A tryptophan, with its broad, flat indole ring, stands immediately before the cysteine pair of the thioredoxin motif in this target, a thioredoxin domain-containing protein from Pseudomonadota.

Target sequence: MAALLAGGLPLAGQAQFRLQRWPAGTPAPALPPTDIQGGEHHLAALRGRVVLVNFWATWCGPCKEEMPTLQTLAELEGERIAVLAVNSRERPATVRRYLAATQLKLPVLLDPRGEATRAWQIEAFPTTILIDTSGQPRQVVTGAVDWTGQDAARWIDALGGRRA

The starting design was a helical minibinder of 86 residues: GIEELEEFINEQFPMDEEDKKLFKEMIESMYEQFDKKDLKEYIDKALEKVKKKVKEFESPQDLFGDLYMAVLEMHLKKEKKKKKKQ

Modelled complex:
């Protein structure tokens, strides 16, 4: 059992987030069909998993802070969850430069014209939509989060993903 | 600096209210990520690089991404130098 390290913990900036419900009965809008590596992502094929759809931009500092925690979550949870990182309104070349500089390994979907950003009603970055195992969006999380922390675990568990 | 950057963007692409909001968010993000001492130099140098590529941009947001990447790349290079000297 790991002991808490009072006074010795790194005091990184605390994330501030807002949790809201997705409008009841409103189905998920379409996602961009392919990721930047050519993989296809259809929400129907992800049924049975909790899906996190993260909207971000390269210039967004809070996005940069949380993205490693999303990647860690995806690696730890395996088949239980899926994480899709939707880049909002940036050129593919800019996004490729960012990925080369940061070594992000999540599936990155490109939304250069902002069609998905608008359809999903994204007004700030980062915003993460939590989708339950039936494919229904349930929660909207605005602002940066430690996705390996207890708040994220509670949200994901409430959506029916099997704990590892 | 920031004033010169904003003037350049408006000359090339009139910013609507959404563009202005995103510009402000980008600037605030830079102040949170980078030392104020370094940021002015980064922005000035990044602006010069972006001016050379201005014909590739179709909107202010295209420019925001390229500007930010130039600033980030300069910061990462500076951080690597600090680690070698330590």
């Amino acid at each position: 059992m790991a002991a808490l390290l009072a006074g010795g913990l790194p005091l990184a900036g605390q994330a501030q987030f807002r949790l809201q419900r997705w409008p009841a009965g409103t189905p998920a809008p379409a996602l961009p069909p392919t990721d930047i590596q050519g993989g296809e992502h259809h929400l129907a094929a992800l049924r049975g998993r909790v899906v996190l759809v993260n909207f971000w931009a390269t210039w967004c500092g809070p996005c940069k802070e949380e993205m490693p925690t999303l990647q860690t979550l995806a690696e730890l949870e395996g088949e239980r969850i899926a994480v899709l990182a939707v880049n909002s309104r940036e050129r593919p070349a800019t996004v490729r430069r960012y990925l080369a500089a940061t070594q992000l390994k999540l599936p990155v979907l490109l939304d250069p014209r902002g069609e998905a950003t608008r359809a999903w009603q994204i007004e700030a970055f980062p915003t993460t939509i939590l989708i339950d195992t039936s494919g229904q969006p349930r929660q909207v999380v605005t602002g940066a989060v430690d996705w390996t922390g207890q708040d994220a675990a509670r949200w994901i568990d409430a959506l029916g993903g099997r704990r590892a | 600096g920031i004033e010169e950057l904003e003037e350049f963007i408006n000359e090339q692409f009139p910013m609507d209210e959404e563009d202005k909001k995103l510009f402000k968010e980008m600037i605030e993000s830079m102040y949170e990520q980078f030392d104020k001492k370094d940021l002015k130099e980064y922005i000035d140098k990044a602006l010069e690089k972006v001016k050379k590529k201005v014909k590739e941009f179709e909107s202010p947001q295209d420019l925001f991404g390229d500007l930010y990447m130039a600033v980030l790349e300069m910061h990462l290079k500076k951080e690597k130098k600090k680690k070698k000297k330590q």

Nothing was measured at the bench; every structure and every change in binding was a computed prediction. Each mutant added one substitution to the best design so far and was compared with it. The starting design itself could not be placed on the target with confidence.

## Mutant 1: D66I

Replacing D66 in binder helix 4 with isoleucine had a negative predicted effect. The substitution exchanged a carboxylate for a branched hydrocarbon, but neither version had a reliable position on the target, so contacts could not explain the loss.

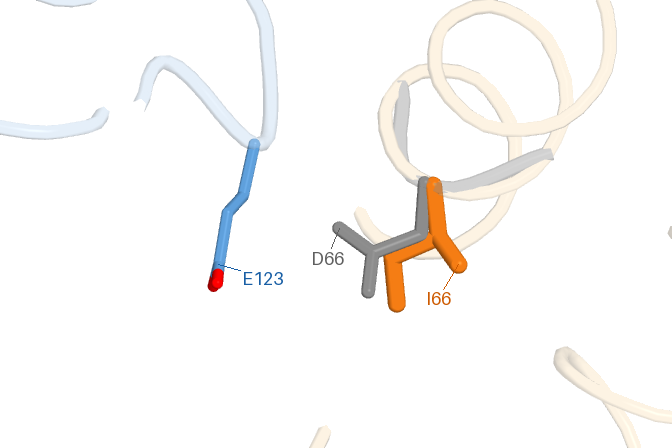
D66I near target E123, with the old binder laid onto the new pose; the old side chain is gray, the new one orange and target residues blue. Throughout, dashed lines are the polar contacts of just the one model drawn; a bond that most other predictions lack is treated as absent in the text.

## Mutant 2: L76Y

The predicted effect of L76Y, farther along helix 4, was neutral. A larger, aromatic side chain left the binder's placement as uncertain as it had been with leucine, and the starting design was retained.

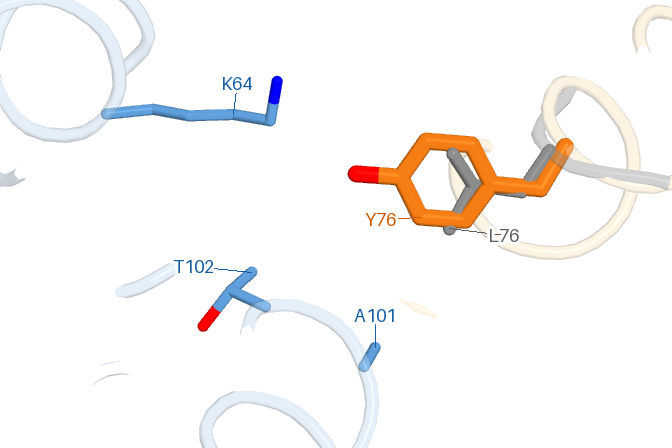
L76Y with target K64, A101 and T102.

## Mutant 3: Q33W

For Q33W, in binder helix 2, the predicted effect was negative. A polar amide gave way to a bulky ring, but without a trustworthy complex before or after, the cause remained unknown.

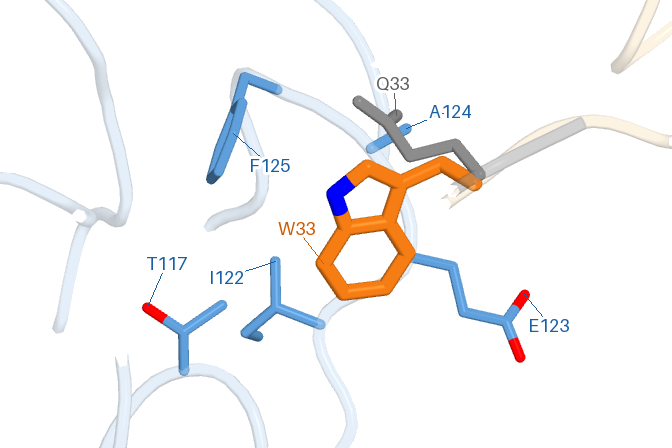
Q33W with target T117 and I122 through F125, the old binder superimposed on the new pose.

## Mutant 4: K21R

K21R, also in helix 2, was neutral in its predicted effect. The substitution conserved the positive charge, and the arginine only grazed target E123, forming no salt bridge with it. Lysine was kept.

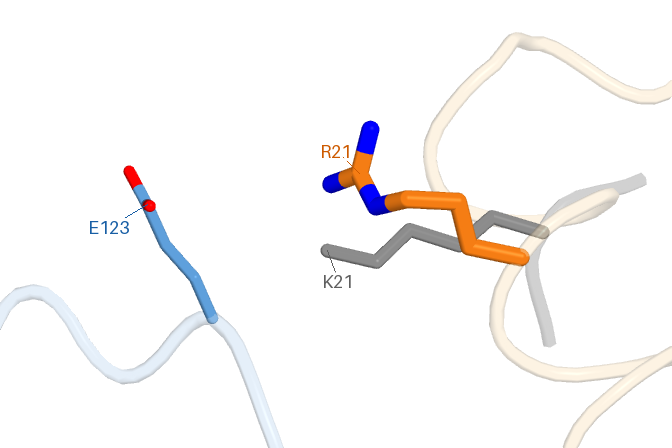
K21R beside target E123.

## Mutant 5: G65R

A negative predicted effect followed from G65R in helix 4. It put a long, charged side chain where there had been none. The binding arrangement stayed unresolved, so no particular clash or repulsion could be blamed.

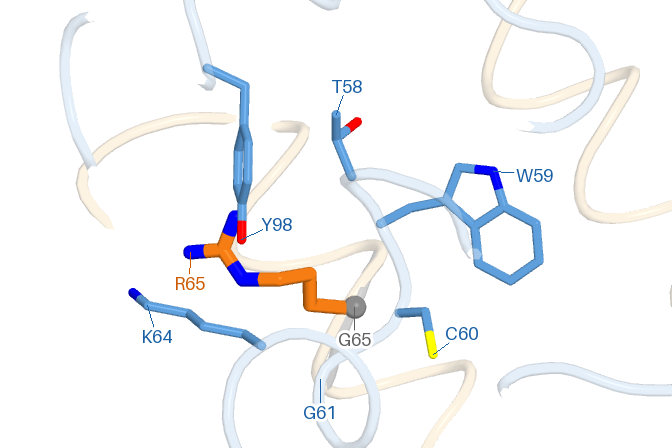
G65R with target T58 through G61, K64 and Y98, the old binder overlaid on the new pose.

## Mutant 6: Y68R

With Y68R, in the same helix, the predicted effect was again negative. An aromatic ring was traded for a flexible cation, but neither design docked convincingly enough to show why that mattered. The starting design remained the best design so far.

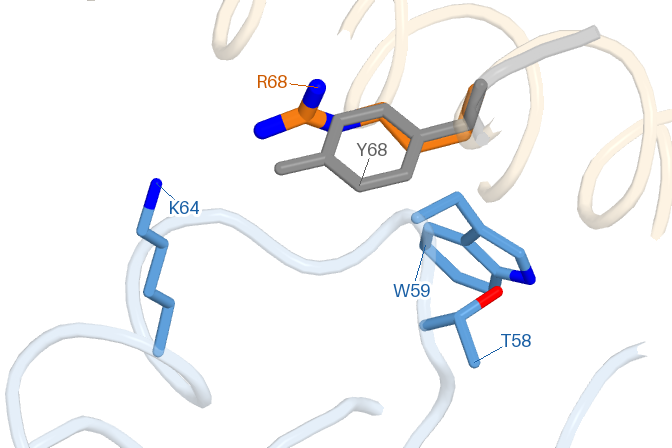
Y68R with target T58, W59 and K64.

## Mutant 7: M69V

M69V, in helix 4, had a large positive predicted effect and was carried forward. With methionine the binder had lacked a dependable placement; with valine it settled onto the target, V69 nestling against target T58, T94, R97 and Y98.

Threonine methyl groups, a tyrosine ring and the hydrocarbon stem of an arginine can together offer a nonpolar surface. Short, branched valine probably fitted this surface and let the helix lie close, whereas the longer methionine may have been too much to accommodate.

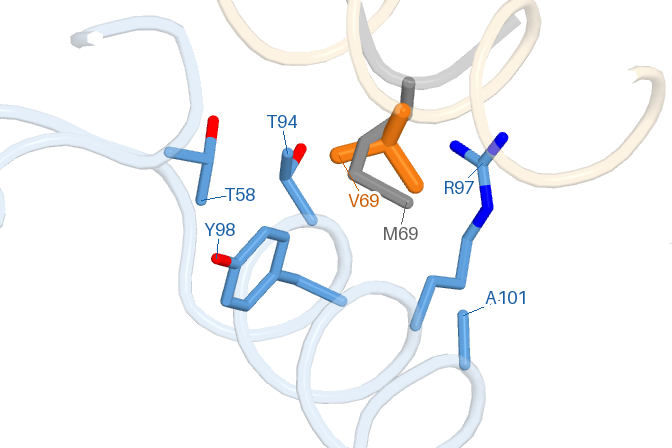
M69V among target T58, T94, R97, Y98 and A101.

## Mutant 8: L72A

The predicted effect of L72A, one helical turn from binder V69, was strongly negative. Leucine had rested against target Y98, and with alanine the whole binder lost its well-defined position. A lone methyl group presumably could not reach the ring, which suggested that this hydrophobic contact helped to anchor helix 4.

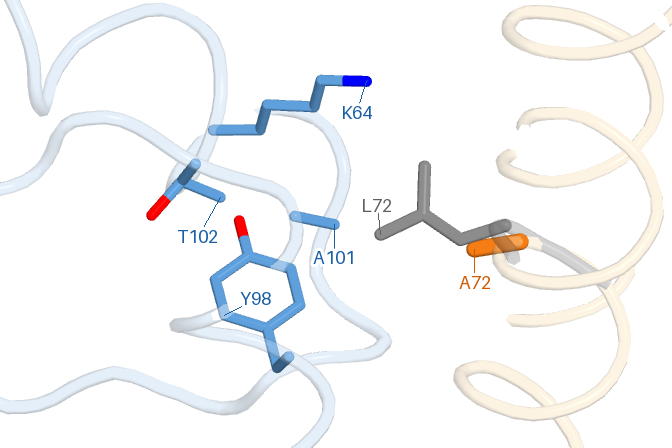
L72A with target K64, Y98, A101 and T102.

## Mutant 9: Y68W

Y68W, in helix 4, produced a large negative predicted effect. Tyrosine had lain against target T58 and W59. Tryptophan kept those contacts and even added a hydrogen bond to the T58 backbone, so the local contacts did not account for the loss. Elsewhere, binder K53 came near the like charge of target R91, a possible sign that the larger ring had shifted the binder unfavorably.

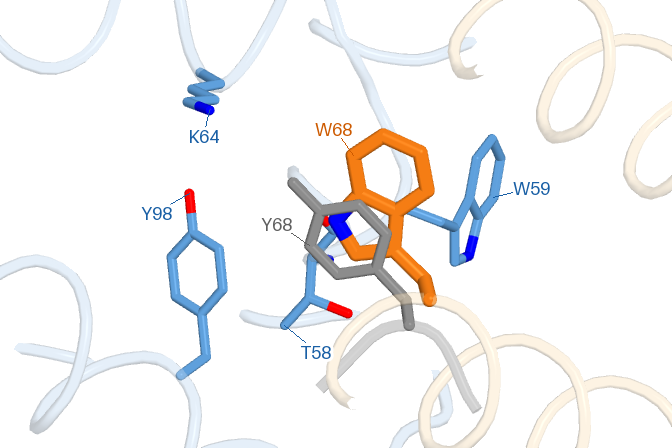
Y68W with target T58, W59, K64 and Y98.

## Mutant 10: Q33M

Substituting methionine for Q33 in helix 2 gave a negative predicted effect. Glutamine had formed a hydrogen bond with target K64, whereas methionine merely leaned against it, and binder K53 again approached target R91. Either change may have contributed. Both hydrophobic replacements for Q33 had now fared worse, consistent with a preference for a polar side chain there.

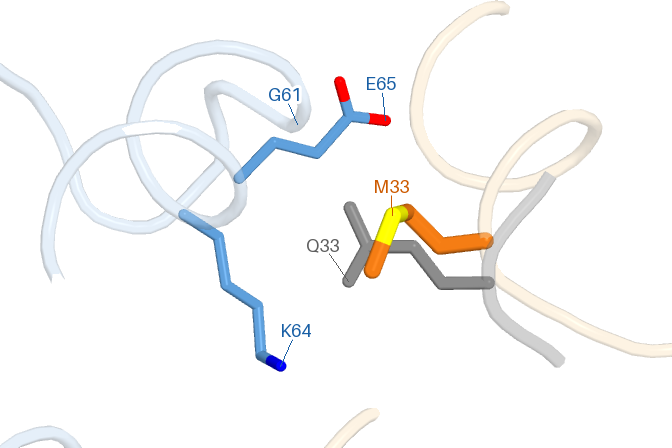
Q33M with target G61, K64 and E65.

## Mutant 11: L76V

L76V, in helix 4, had no appreciable predicted effect and was not kept. Leucine had sat against target A101, which the shorter valine scarcely reached. Binder L72 gained a contact with A101, however, and may have made up the difference.

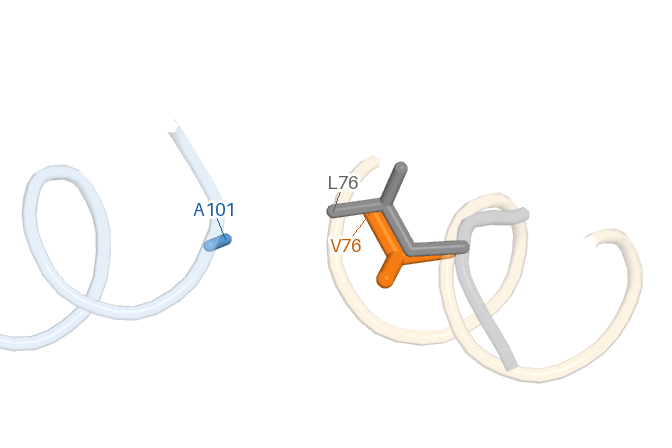
L76V next to target A101.

## Mutant 12: E56Y

In binder helix 3, E56Y had a negative predicted effect. Glutamate had formed a salt bridge with target R91, while tyrosine made only glancing contact with it. The likely cost was the loss of charge pairing, for which the ring offered little in return.

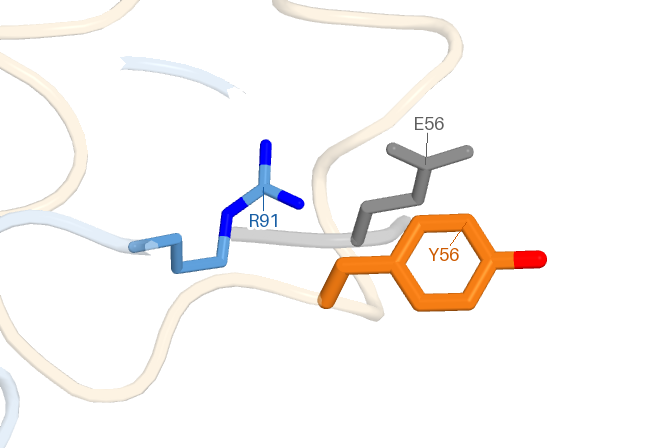
E56Y beside target R91.

## Mutant 13: L22F

The predicted effect of L22F, in helix 2, was positive, and this mutant became the best design so far. Leucine had touched target W59; phenylalanine kept that contact and extended to target F125. Its wider, flat surface probably suited these aromatic loop residues better.

Other parts of the interface adjusted too. Binder K21 gained a hydrogen bond to the backbone of target E123, binder Q61 met target R89, and binder F64 came against target W59. The hydrogen bond from binder Q33 to target K64 disappeared, so that bond was evidently dispensable in this setting.

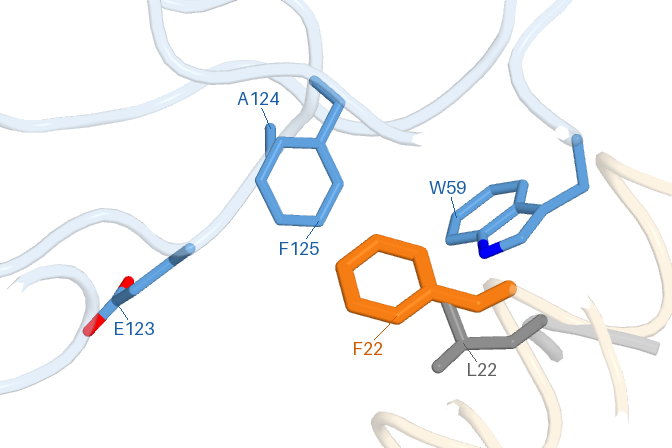
L22F with target W59, E123, A124 and F125.

## Mutant 14: K53I

K53I, in helix 3, had a neutral predicted effect and was set aside. Lysine had been close to the positive charges of target R91 and R97, and isoleucine removed that apparent repulsion while just brushing R91.

Elsewhere, binder Q33 regained its hydrogen bond to target K64, and binder D66 met target T94. In exchange, binder S29 lost its hydrogen bond to the backbone of target G61, and binder D62 and L76 lost their packing against target R91 and A101, respectively. The gains and losses may have cancelled.

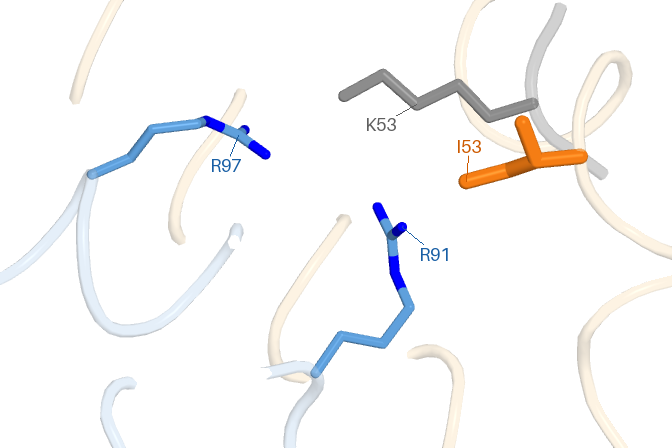
K53I with target R91 and R97.

## Mutant 15: E18D

Shortening an acidic side chain in helix 2 by E18D was neutral in predicted effect. Glutamate had only skimmed target R89 and I122, and aspartate made no lasting contact. The position appeared peripheral, and glutamate stayed.

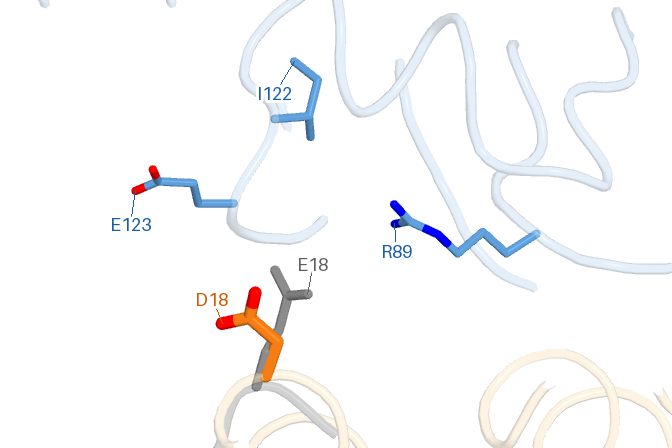
E18D with target R89, I122 and E123.

## Mutant 16: D62Q

D62Q, near the beginning of helix 4, had a positive predicted effect and joined M69V and L22F in the best design so far. Aspartate had contacted target R91 and hydrogen-bonded to its backbone. Glutamine lay along target E90 and R91 and formed a hydrogen bond to the backbone of target P112, while its own backbone bonded to that of target R89.

Glutamine reaches farther than aspartate, and its amide can donate hydrogen bonds, which probably helped it engage both target loops. Losing a negative charge beside target E90 may also have helped.

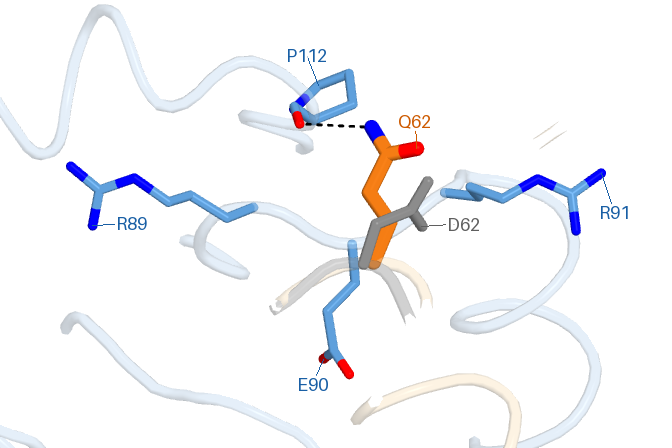
D62Q with target R89, E90, R91 and P112.

## Mutant 17: K53I

When K53I was made in the design containing Q62, its predicted effect was once more neutral, and lysine was retained. Isoleucine again removed a positive charge near target R91 and R97 but hardly engaged R91. The repeated result suggested that the lysine's proximity to these arginines cost little by itself.

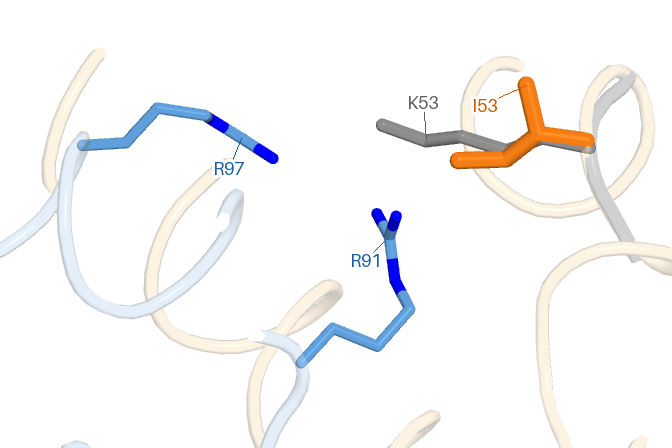
K53I in the Q62 design, with target R91 and R97.

## What the predictions favored

The best design overall carried L22F, D62Q and M69V. Its predicted binding was far better than that of the starting design, and its interface was modelled with confidence.

Final sequence: GIEELEEFINEQFPMDEEDKKFFKEMIESMYEQFDKKDLKEYIDKALEKVKKKVKEFESPQQLFGDLYVAVLEMHLKKEKKKKKKQ

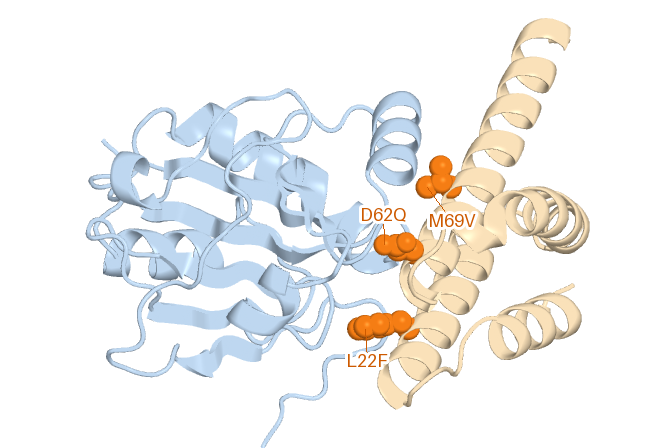
The whole final complex, with the target pale blue, the binder pale orange and the side chains from L22F, D62Q and M69V as orange spheres.

The predictions favored a closely fitted hydrophobic face on binder helix 4: a compact valine at position 69 against target T58, T94, R97 and Y98, a leucine at 72 long enough to reach target Y98, and a tyrosine at 68 against target T58 and W59. From helix 2, they favored phenylalanine at 22, spanning target W59, A124 and F125. Binder M26 and F64 also covered W59, although neither was varied.

Around this core, the predictions favored polar side chains: glutamine at binder position 62 to bond with the target's loop backbone, glutamate at 56 to pair with target R91, and glutamine at 33 beside target K64. Other acidic residues complemented the arginine-rich surface, with binder D66 and E73 forming salt bridges to target R97, and binder E58 to target R113. Of these, only D66 was substituted, and its replacement was unfavorable before any interface had been defined.

The binder changes to avoid, by these predictions, were methionine at 69, truncation to alanine at 72, tryptophan or arginine at 68, arginine in place of G65, and hydrophobic or aromatic replacements at 33, 56 and 66. The substitutions tried at 18, 21, 53 and 76 made little predicted difference.